Target, the CRISPR-associated endoribonuclease Cas2 from an unclassified Thermoplasma: MYAILVYDVDEKRVSKINKYLKRYLIWVQNSVFEGEITDALLNEMMEGLDERLEEGDSVILYKFKTKGYVDRFIIGEKRDLNVI

Starting design, a 94-residue minibinder: GKKSKKFKMSINFSQELENGVKVNLSIKITAKDGKLRRLIRAFVDEDEPIEIYKFRVVSYEDDEELIEQANKLLAEAIEEAYELLEIFEELLEQ

This is the structural model for those sequences.
């Protein structure tokens, strides 16, 4: 499957979160990660991410059955991921 | 180490899009270890081409703050769940 993850955390914790997520996904820009991943690895990643989240943090995860759906998503929702 | 899982809140509902596709929405709020975890899940039963999860974490120190924060999280989650329907309409061309 293909995943896109977007997170929002305190700026002083961004580097730590990015270092963690790079073990599973490819960094795109800002707080956005994506890539091919199995359900097992995705669940492992999300469990570890949950342990690292603090008050005020948020995460959105998009799971796509195939990468083909990502192309439609990028065309339709690209502006939301490219925050100024 | 006590149990902080005394609090759970769960709402499930469905919305049918203009194209006839039924989107399932689940909002769950749980308390664990001084943190409220809120999860919104949006998915389609058929084909399961796309699932969207939205997580948020808020801290609480006592029962009064827990209830207050949980109500706020729920109100926000309902709005966010309806916003997810727009994403599904764009991604699930029919």

The site centres on a target strand running from Gly56 to Phe64, with which the binder's fourth strand pairs through backbone hydrogen bonds. On one side lie the target's helical Met46 and Asp50 and a loop carrying Leu53, Glu54 and Glu55. Elsewhere, target Tyr69 meets a binder loop, and target Phe73 and Glu77 meet the binder's helix. All structures and binding outcomes here are computed, and none has been measured.

Design 1 makes four replacements in the binder: Pro49→Ser, Tyr53→Gln, Phe55→Trp and Leu91→Ile. Predicted affinity increases. On the pairing strand, Trp55 keeps phenylalanine's contacts with target Met46 and Val59, and its larger ring also reaches Asp50. Gln53 holds target Leu61 but gives up Lys63, against which binder Glu51 now rests. Ser49 preserves the loop's contacts, while Ile91 stays on target Phe73 and adds a backbone hydrogen bond to Arg72. Fuller packing by tryptophan may contribute, though no replacement is isolated. All four carry forward.

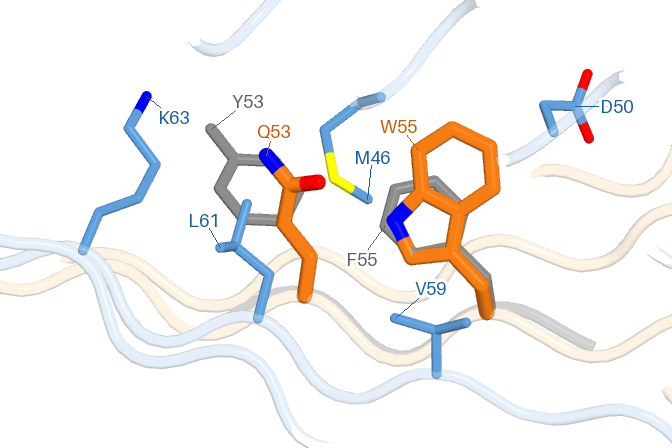
Phe55→Trp and Tyr53→Gln near target Met46, Asp50, Val59, Leu61 and Lys63, with old side chains gray, new ones orange and target residues blue. These views use one predicted model apiece and draw its polar contacts as dashes; some don't hold up in repeat predictions, and the text doesn't count them.

Design 2 tries Arg37→Pro, Val57→Pro and Leu92→Phe, and the modelled interaction gets much weaker. Binder position 37 loses its salt bridge to target Asp50, and position 57 loses its backbone hydrogen bonds to target Gly56 and Asp57. Proline has no amide hydrogen and fits strands poorly, a likely cause of the damage. In the helix, Phe92 only grazes target Arg72.

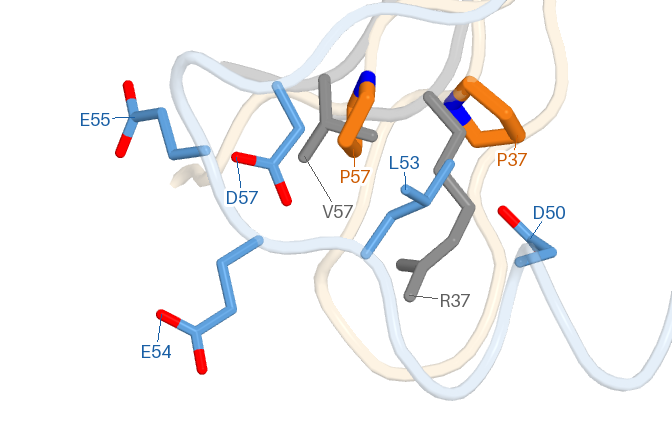
Val57→Pro and Arg37→Pro beside target Asp50, Leu53, Glu54, Glu55 and Asp57.

Design 3 combines Gln53→Tyr, Val57→Thr, Ser59→Lys and Glu79→Lys, a set expected to reduce affinity sharply. Threonine is valine's size but more polar, and Thr57 loses both the contact with target Leu53 and the backbone bond to target Asp57. Lys59 drops serine's hydrogen bond to target Glu55, and binder Ile91 leaves target Phe73. These losses seem to outweigh gains such as Tyr53 reaching target Met46. Binder position 79 stays off the interface.

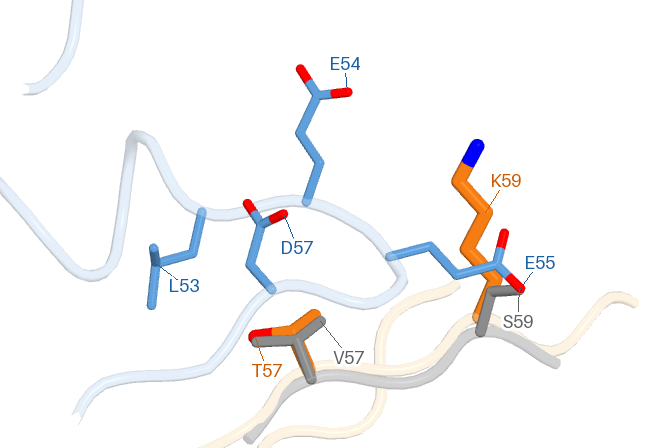
Val57→Thr and Ser59→Lys with target Leu53, Glu54, Glu55 and Asp57.

With Glu90→Lys alone, design 4 leaves predicted affinity about the same. The helix glutamate sits near the like-charged target Asp80, and lysine turns that pairing into a salt bridge, while binder Gln94 slips off target Arg72. The bridge may be worth little because water competes for both charges. Design 1 remains the best design so far.

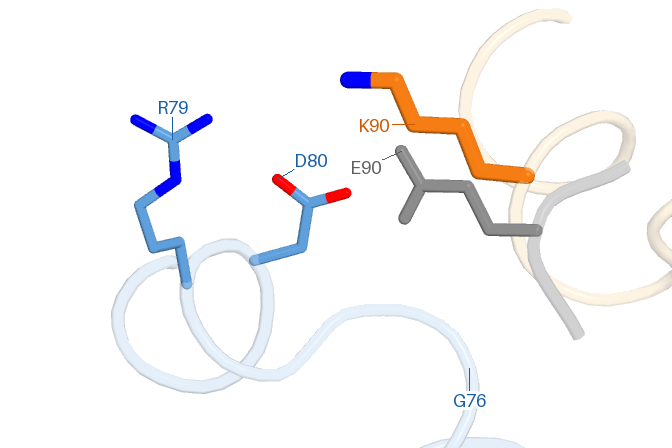
Glu90→Lys near target Gly76, Arg79 and Asp80.

Design 5 makes the single replacement Ser59→Arg, and the modelled interaction is essentially unchanged. At this end of the pairing strand, a hydrogen bond to target Glu55 gives way to a salt bridge with Glu54, apparently an even trade. Serine stays.

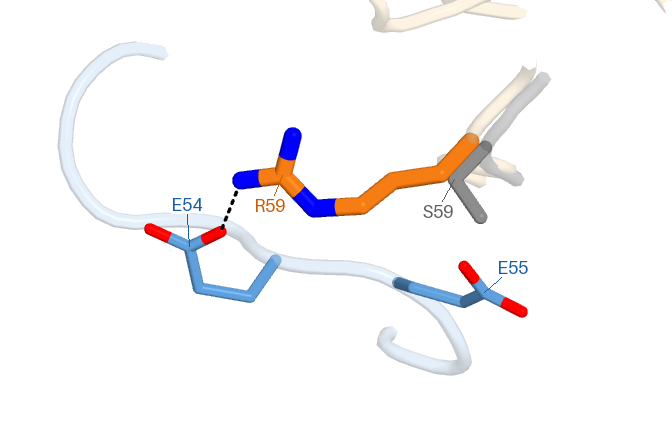
Ser59→Arg beside target Glu54 and Glu55.

In design 6, Glu51→Pro, Val58→Ile and Gln94→Ala are expected to hurt binding badly. No reliable bound arrangement emerges, so new contacts cannot be read. Beforehand, Glu51 holds target Lys63 through backbone pairing, packing and a salt bridge, while Val58 only brushes target Glu55 and Gln94 lies against target Arg72. Proline would remove both the charge and a backbone donor, making it the main suspect.

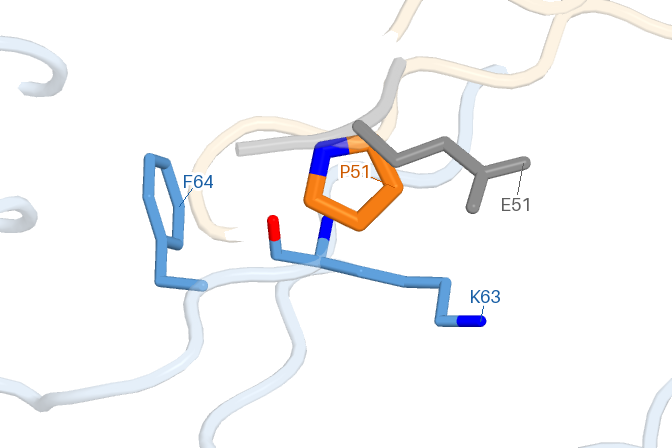
Glu51→Pro laid onto the earlier design's pose, with target Lys63 and Phe64.

Design 7 brings Lys54→Val, Val58→Ala and Ile87→Thr, which together are expected to enhance affinity. Val54 rests on target Ile60 as lysine did, Ala58 remains marginal at target Glu55, and Thr87 gives up faint contacts with target Phe73 and Glu77. Valine's preference for strands and nonpolar neighbours may help, but the contacts do not explain the gain. This becomes the best design so far.

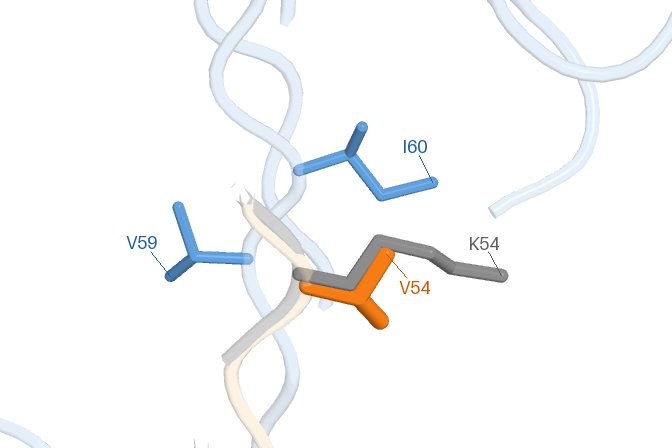
Lys54→Val next to target Val59 and Ile60.

Design 8 introduces Ser49→Tyr, Gln53→Phe, Arg56→Thr and Ile91→Pro. Predicted affinity decreases greatly. Tyr49 loses the loop's backbone bond to target Lys65, and Thr56 hardly reaches target Ser58, where arginine made firm contact. Pro91, a poor helix residue, loses target Phe73. Phe53 adds a contact with target Lys63, apparently too little to offset loosening in several places.

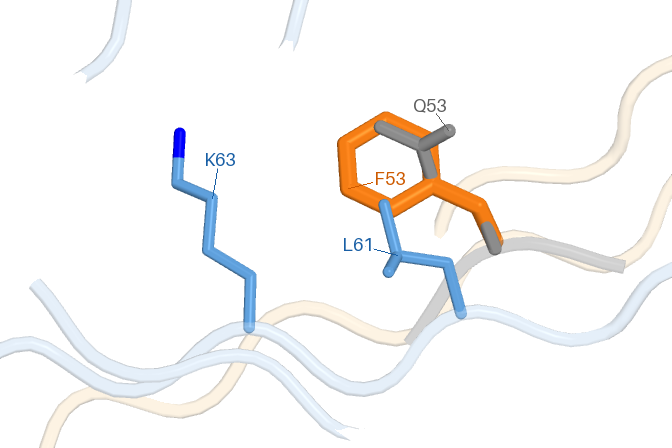
Gln53→Phe with target Leu61 and Lys63.

Lys35→Asn, Glu51→Trp, Ser59→Lys and Gln94→Tyr make up design 9, whose modelled interaction is far weaker. The binder can no longer be placed with confidence. The replaced side chains include Lys35, which bridges to target Glu54, and Glu51, which bridges to target Lys63. Removing charge pairs near both ends of the paired strands could explain the result, but their separate effects are unknown.

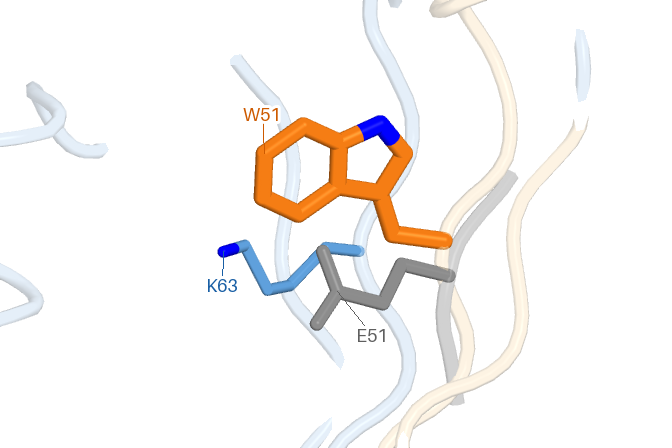
Glu51→Trp beside target Lys63.

Design 10 carries Val57→Ile, Ser59→Thr, Glu90→Leu and Gln94→Asn, and is expected to reduce affinity substantially. Ile57 keeps its backbone bonds but loses target Glu55, while Thr59 preserves serine's contacts. Leu90 and Asn94 make no lasting contact, and binder Trp55 comes off target Asp50. These modest shifts leave so large a drop mostly unexplained.

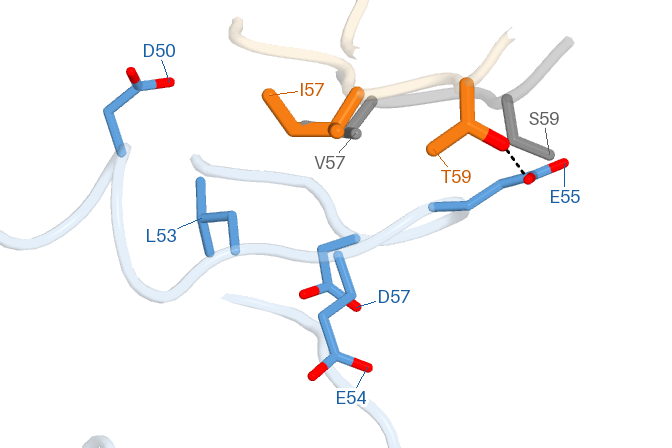
Val57→Ile and Ser59→Thr among target Asp50, Leu53, Glu54, Glu55 and Asp57.

Design 11 makes only Leu39→Lys, and the modelled interaction gets stronger. Leucine on the binder's third strand has no lasting target contact, whereas lysine forms a salt bridge with target Asp50. Neighbouring binder Arg37 keeps its own bridge and trades packing for a hydrogen bond to that aspartate's backbone. Binder Trp55 shifts its packing from target Val59 to Leu53. An added positive charge appears to suit this acidic patch, and Lys39 joins the best design so far.

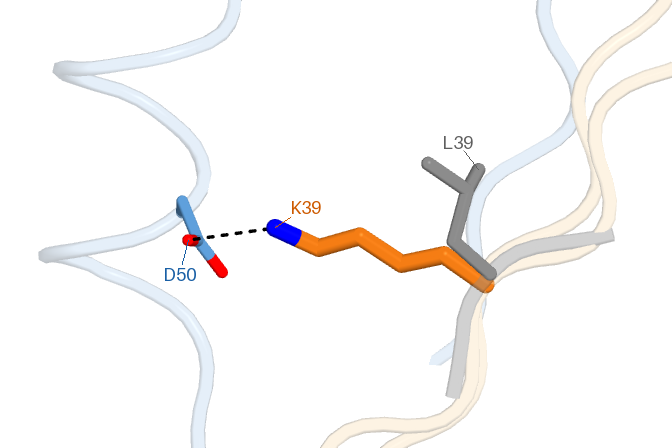
Leu39→Lys with target Asp50.

Under Lys6→Glu, Ile50→Val and Ser59→Asn, design 12 shows no appreciable change in predicted affinity. Val50 covers target Phe64 and Tyr69 as isoleucine does, Asn59 keeps the hydrogen bond to target Glu55, and binder position 6 is off the interface. The replacements seem tolerated but are not kept.

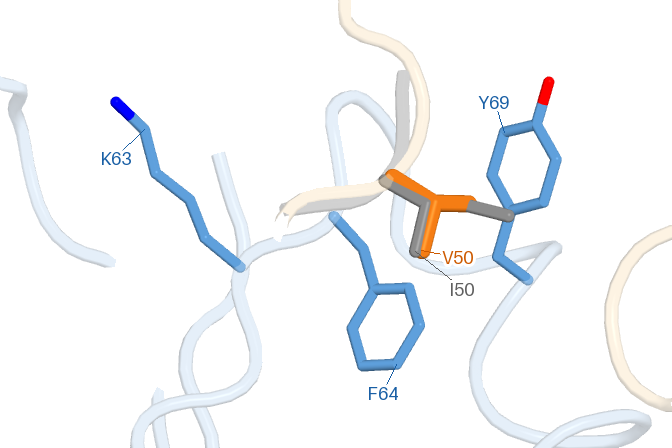
Ile50→Val near target Lys63, Phe64 and Tyr69.

Design 13 applies Lys35→Asn, Ser49→Asp, Gln53→Ala and Val54→Glu, and predicted affinity decreases steeply. Asp49 adds a hydrogen bond to target Tyr69, but Asn35 loses lysine's bonds to target Leu53 and Glu54, and Ala53 keeps only the backbone bond to target Leu61. Glu54 of the binder places a charge against the nonpolar target Ile60, and binder Lys39 loses its salt bridge. A poorer hold on the acidic patch is one plausible cause.

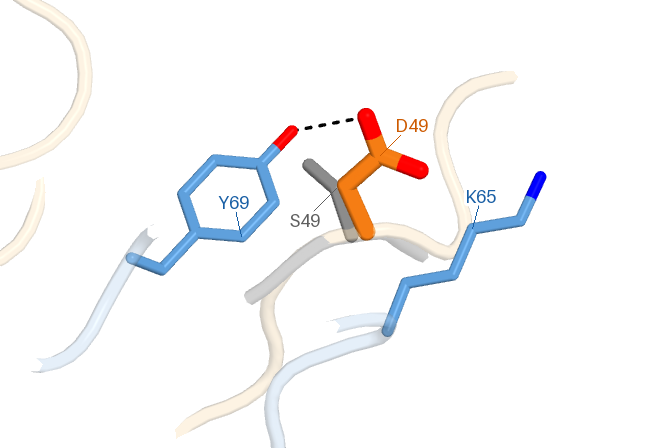
Ser49→Asp with target Lys65 and Tyr69.

The replacements in design 14, Ile52→Thr, Thr87→Tyr and Ile91→Glu, are expected to hurt. Thr52 still meets target Tyr62 and Glu91 still meets target Phe73, but these polar side chains probably suit aromatic surfaces less well than isoleucine. Tyr87 gains a contact with target Asp80, without a net benefit for the set.

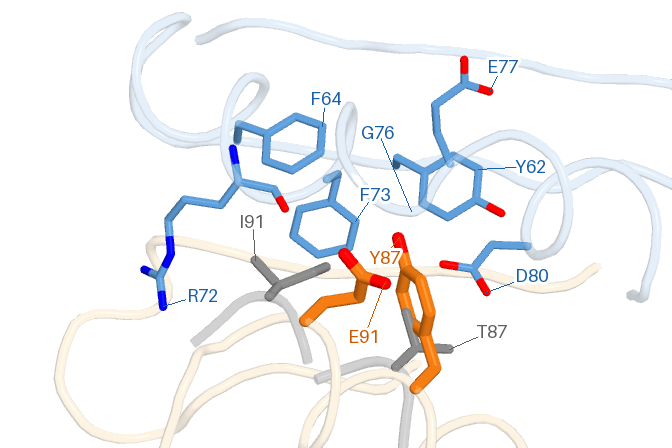
Ile91→Glu and Thr87→Tyr near target Tyr62, Arg72, Phe73, Glu77 and Asp80.

Design 15 uses Ser49→Ile, Gln53→Ser and Ile91→Met. The modelled interaction becomes much weaker. Ile49 and Met91 retain their predecessors' contacts, but the short Ser53 side chain no longer lies against target Leu61. Binder Ile50 also loses target Tyr69, and Trp55 loses target Leu53. Thinner packing along the strand may be responsible.

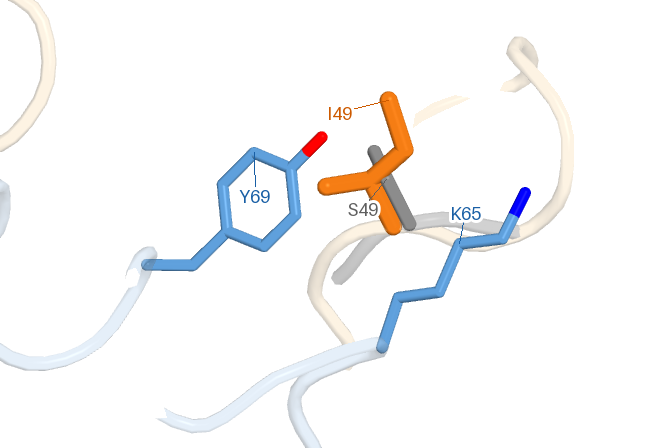
Ser49→Ile beside target Lys65 and Tyr69.

Design 16 groups Ile50→Val, Gln53→Ser, Ile78→Lys and Glu90→Lys, and predicted affinity decreases. Ser53 again loses side-chain contact with target Leu61, and binder Lys39 loses its bridge to target Asp50. Val50 keeps its aromatic partners, Lys78 is off the interface, and Lys90 only skims target Asp80. Since Val50 and Lys90 appear in earlier neutral designs, suspicion falls on Ser53, though it is never tested alone.

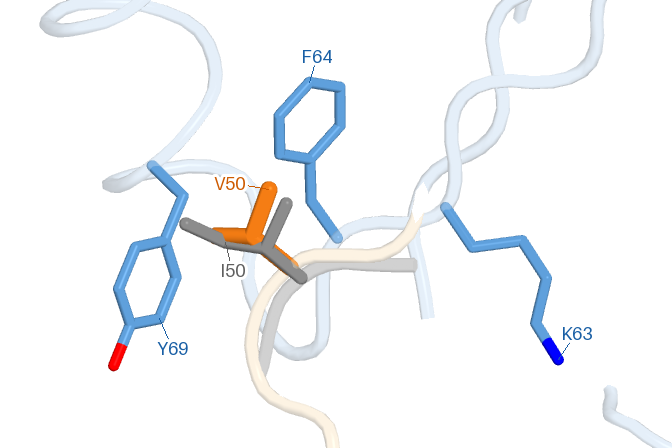
Ile50→Val with target Lys63, Phe64 and Tyr69.

The best overall is design 11, with a confidently modelled interface and predicted affinity far above the start. It carries Leu39→Lys, Pro49→Ser, Tyr53→Gln, Lys54→Val, Phe55→Trp, Val58→Ala, Ile87→Thr and Leu91→Ile.

Its sequence: GKKSKKFKMSINFSQELENGVKVNLSIKITAKDGKLRRKIRAFVDEDESIEIQVWRVASYEDDEELIEQANKLLAEAIEEAYELLETFEEILEQ

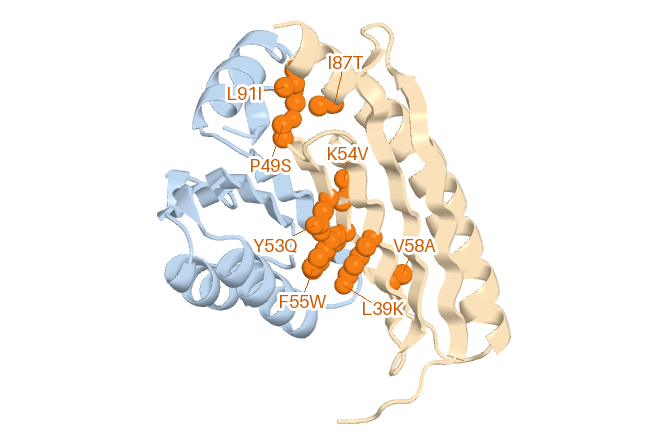
The whole final complex, with the target pale blue, the binder pale orange and side chains that differ from the start as orange spheres.

For this target, the predictions favor an unbroken run of backbone pairing from binder positions 49, 51, 53, 55 and 57. Along it they favor Ser49 in the loop, an acid at 51 for target Lys63, Gln53 across target Leu61, a large aromatic at 55 against target Met46 and Asp50, and Val57 against target Leu53. Nonpolar side chains at binder 50, 52 and 91 cover the target's aromatic residues. Positive charges at binder 35, 37 and 39 complement target Glu54 and Asp50, with Lys39 the only gain traced to a single replacement.

Binder positions 59 and 90 allow some variation, and new salt bridges there bring no predicted benefit. The predictions disfavor proline in the contacting strands or helix, polar replacements at 52, 57 or 91, and loss of the charges at 35 or 51. Every design that moves away from Gln53 or Val57 also fares worse. These cautions all come from combined replacements, so each is an inference about the individual position.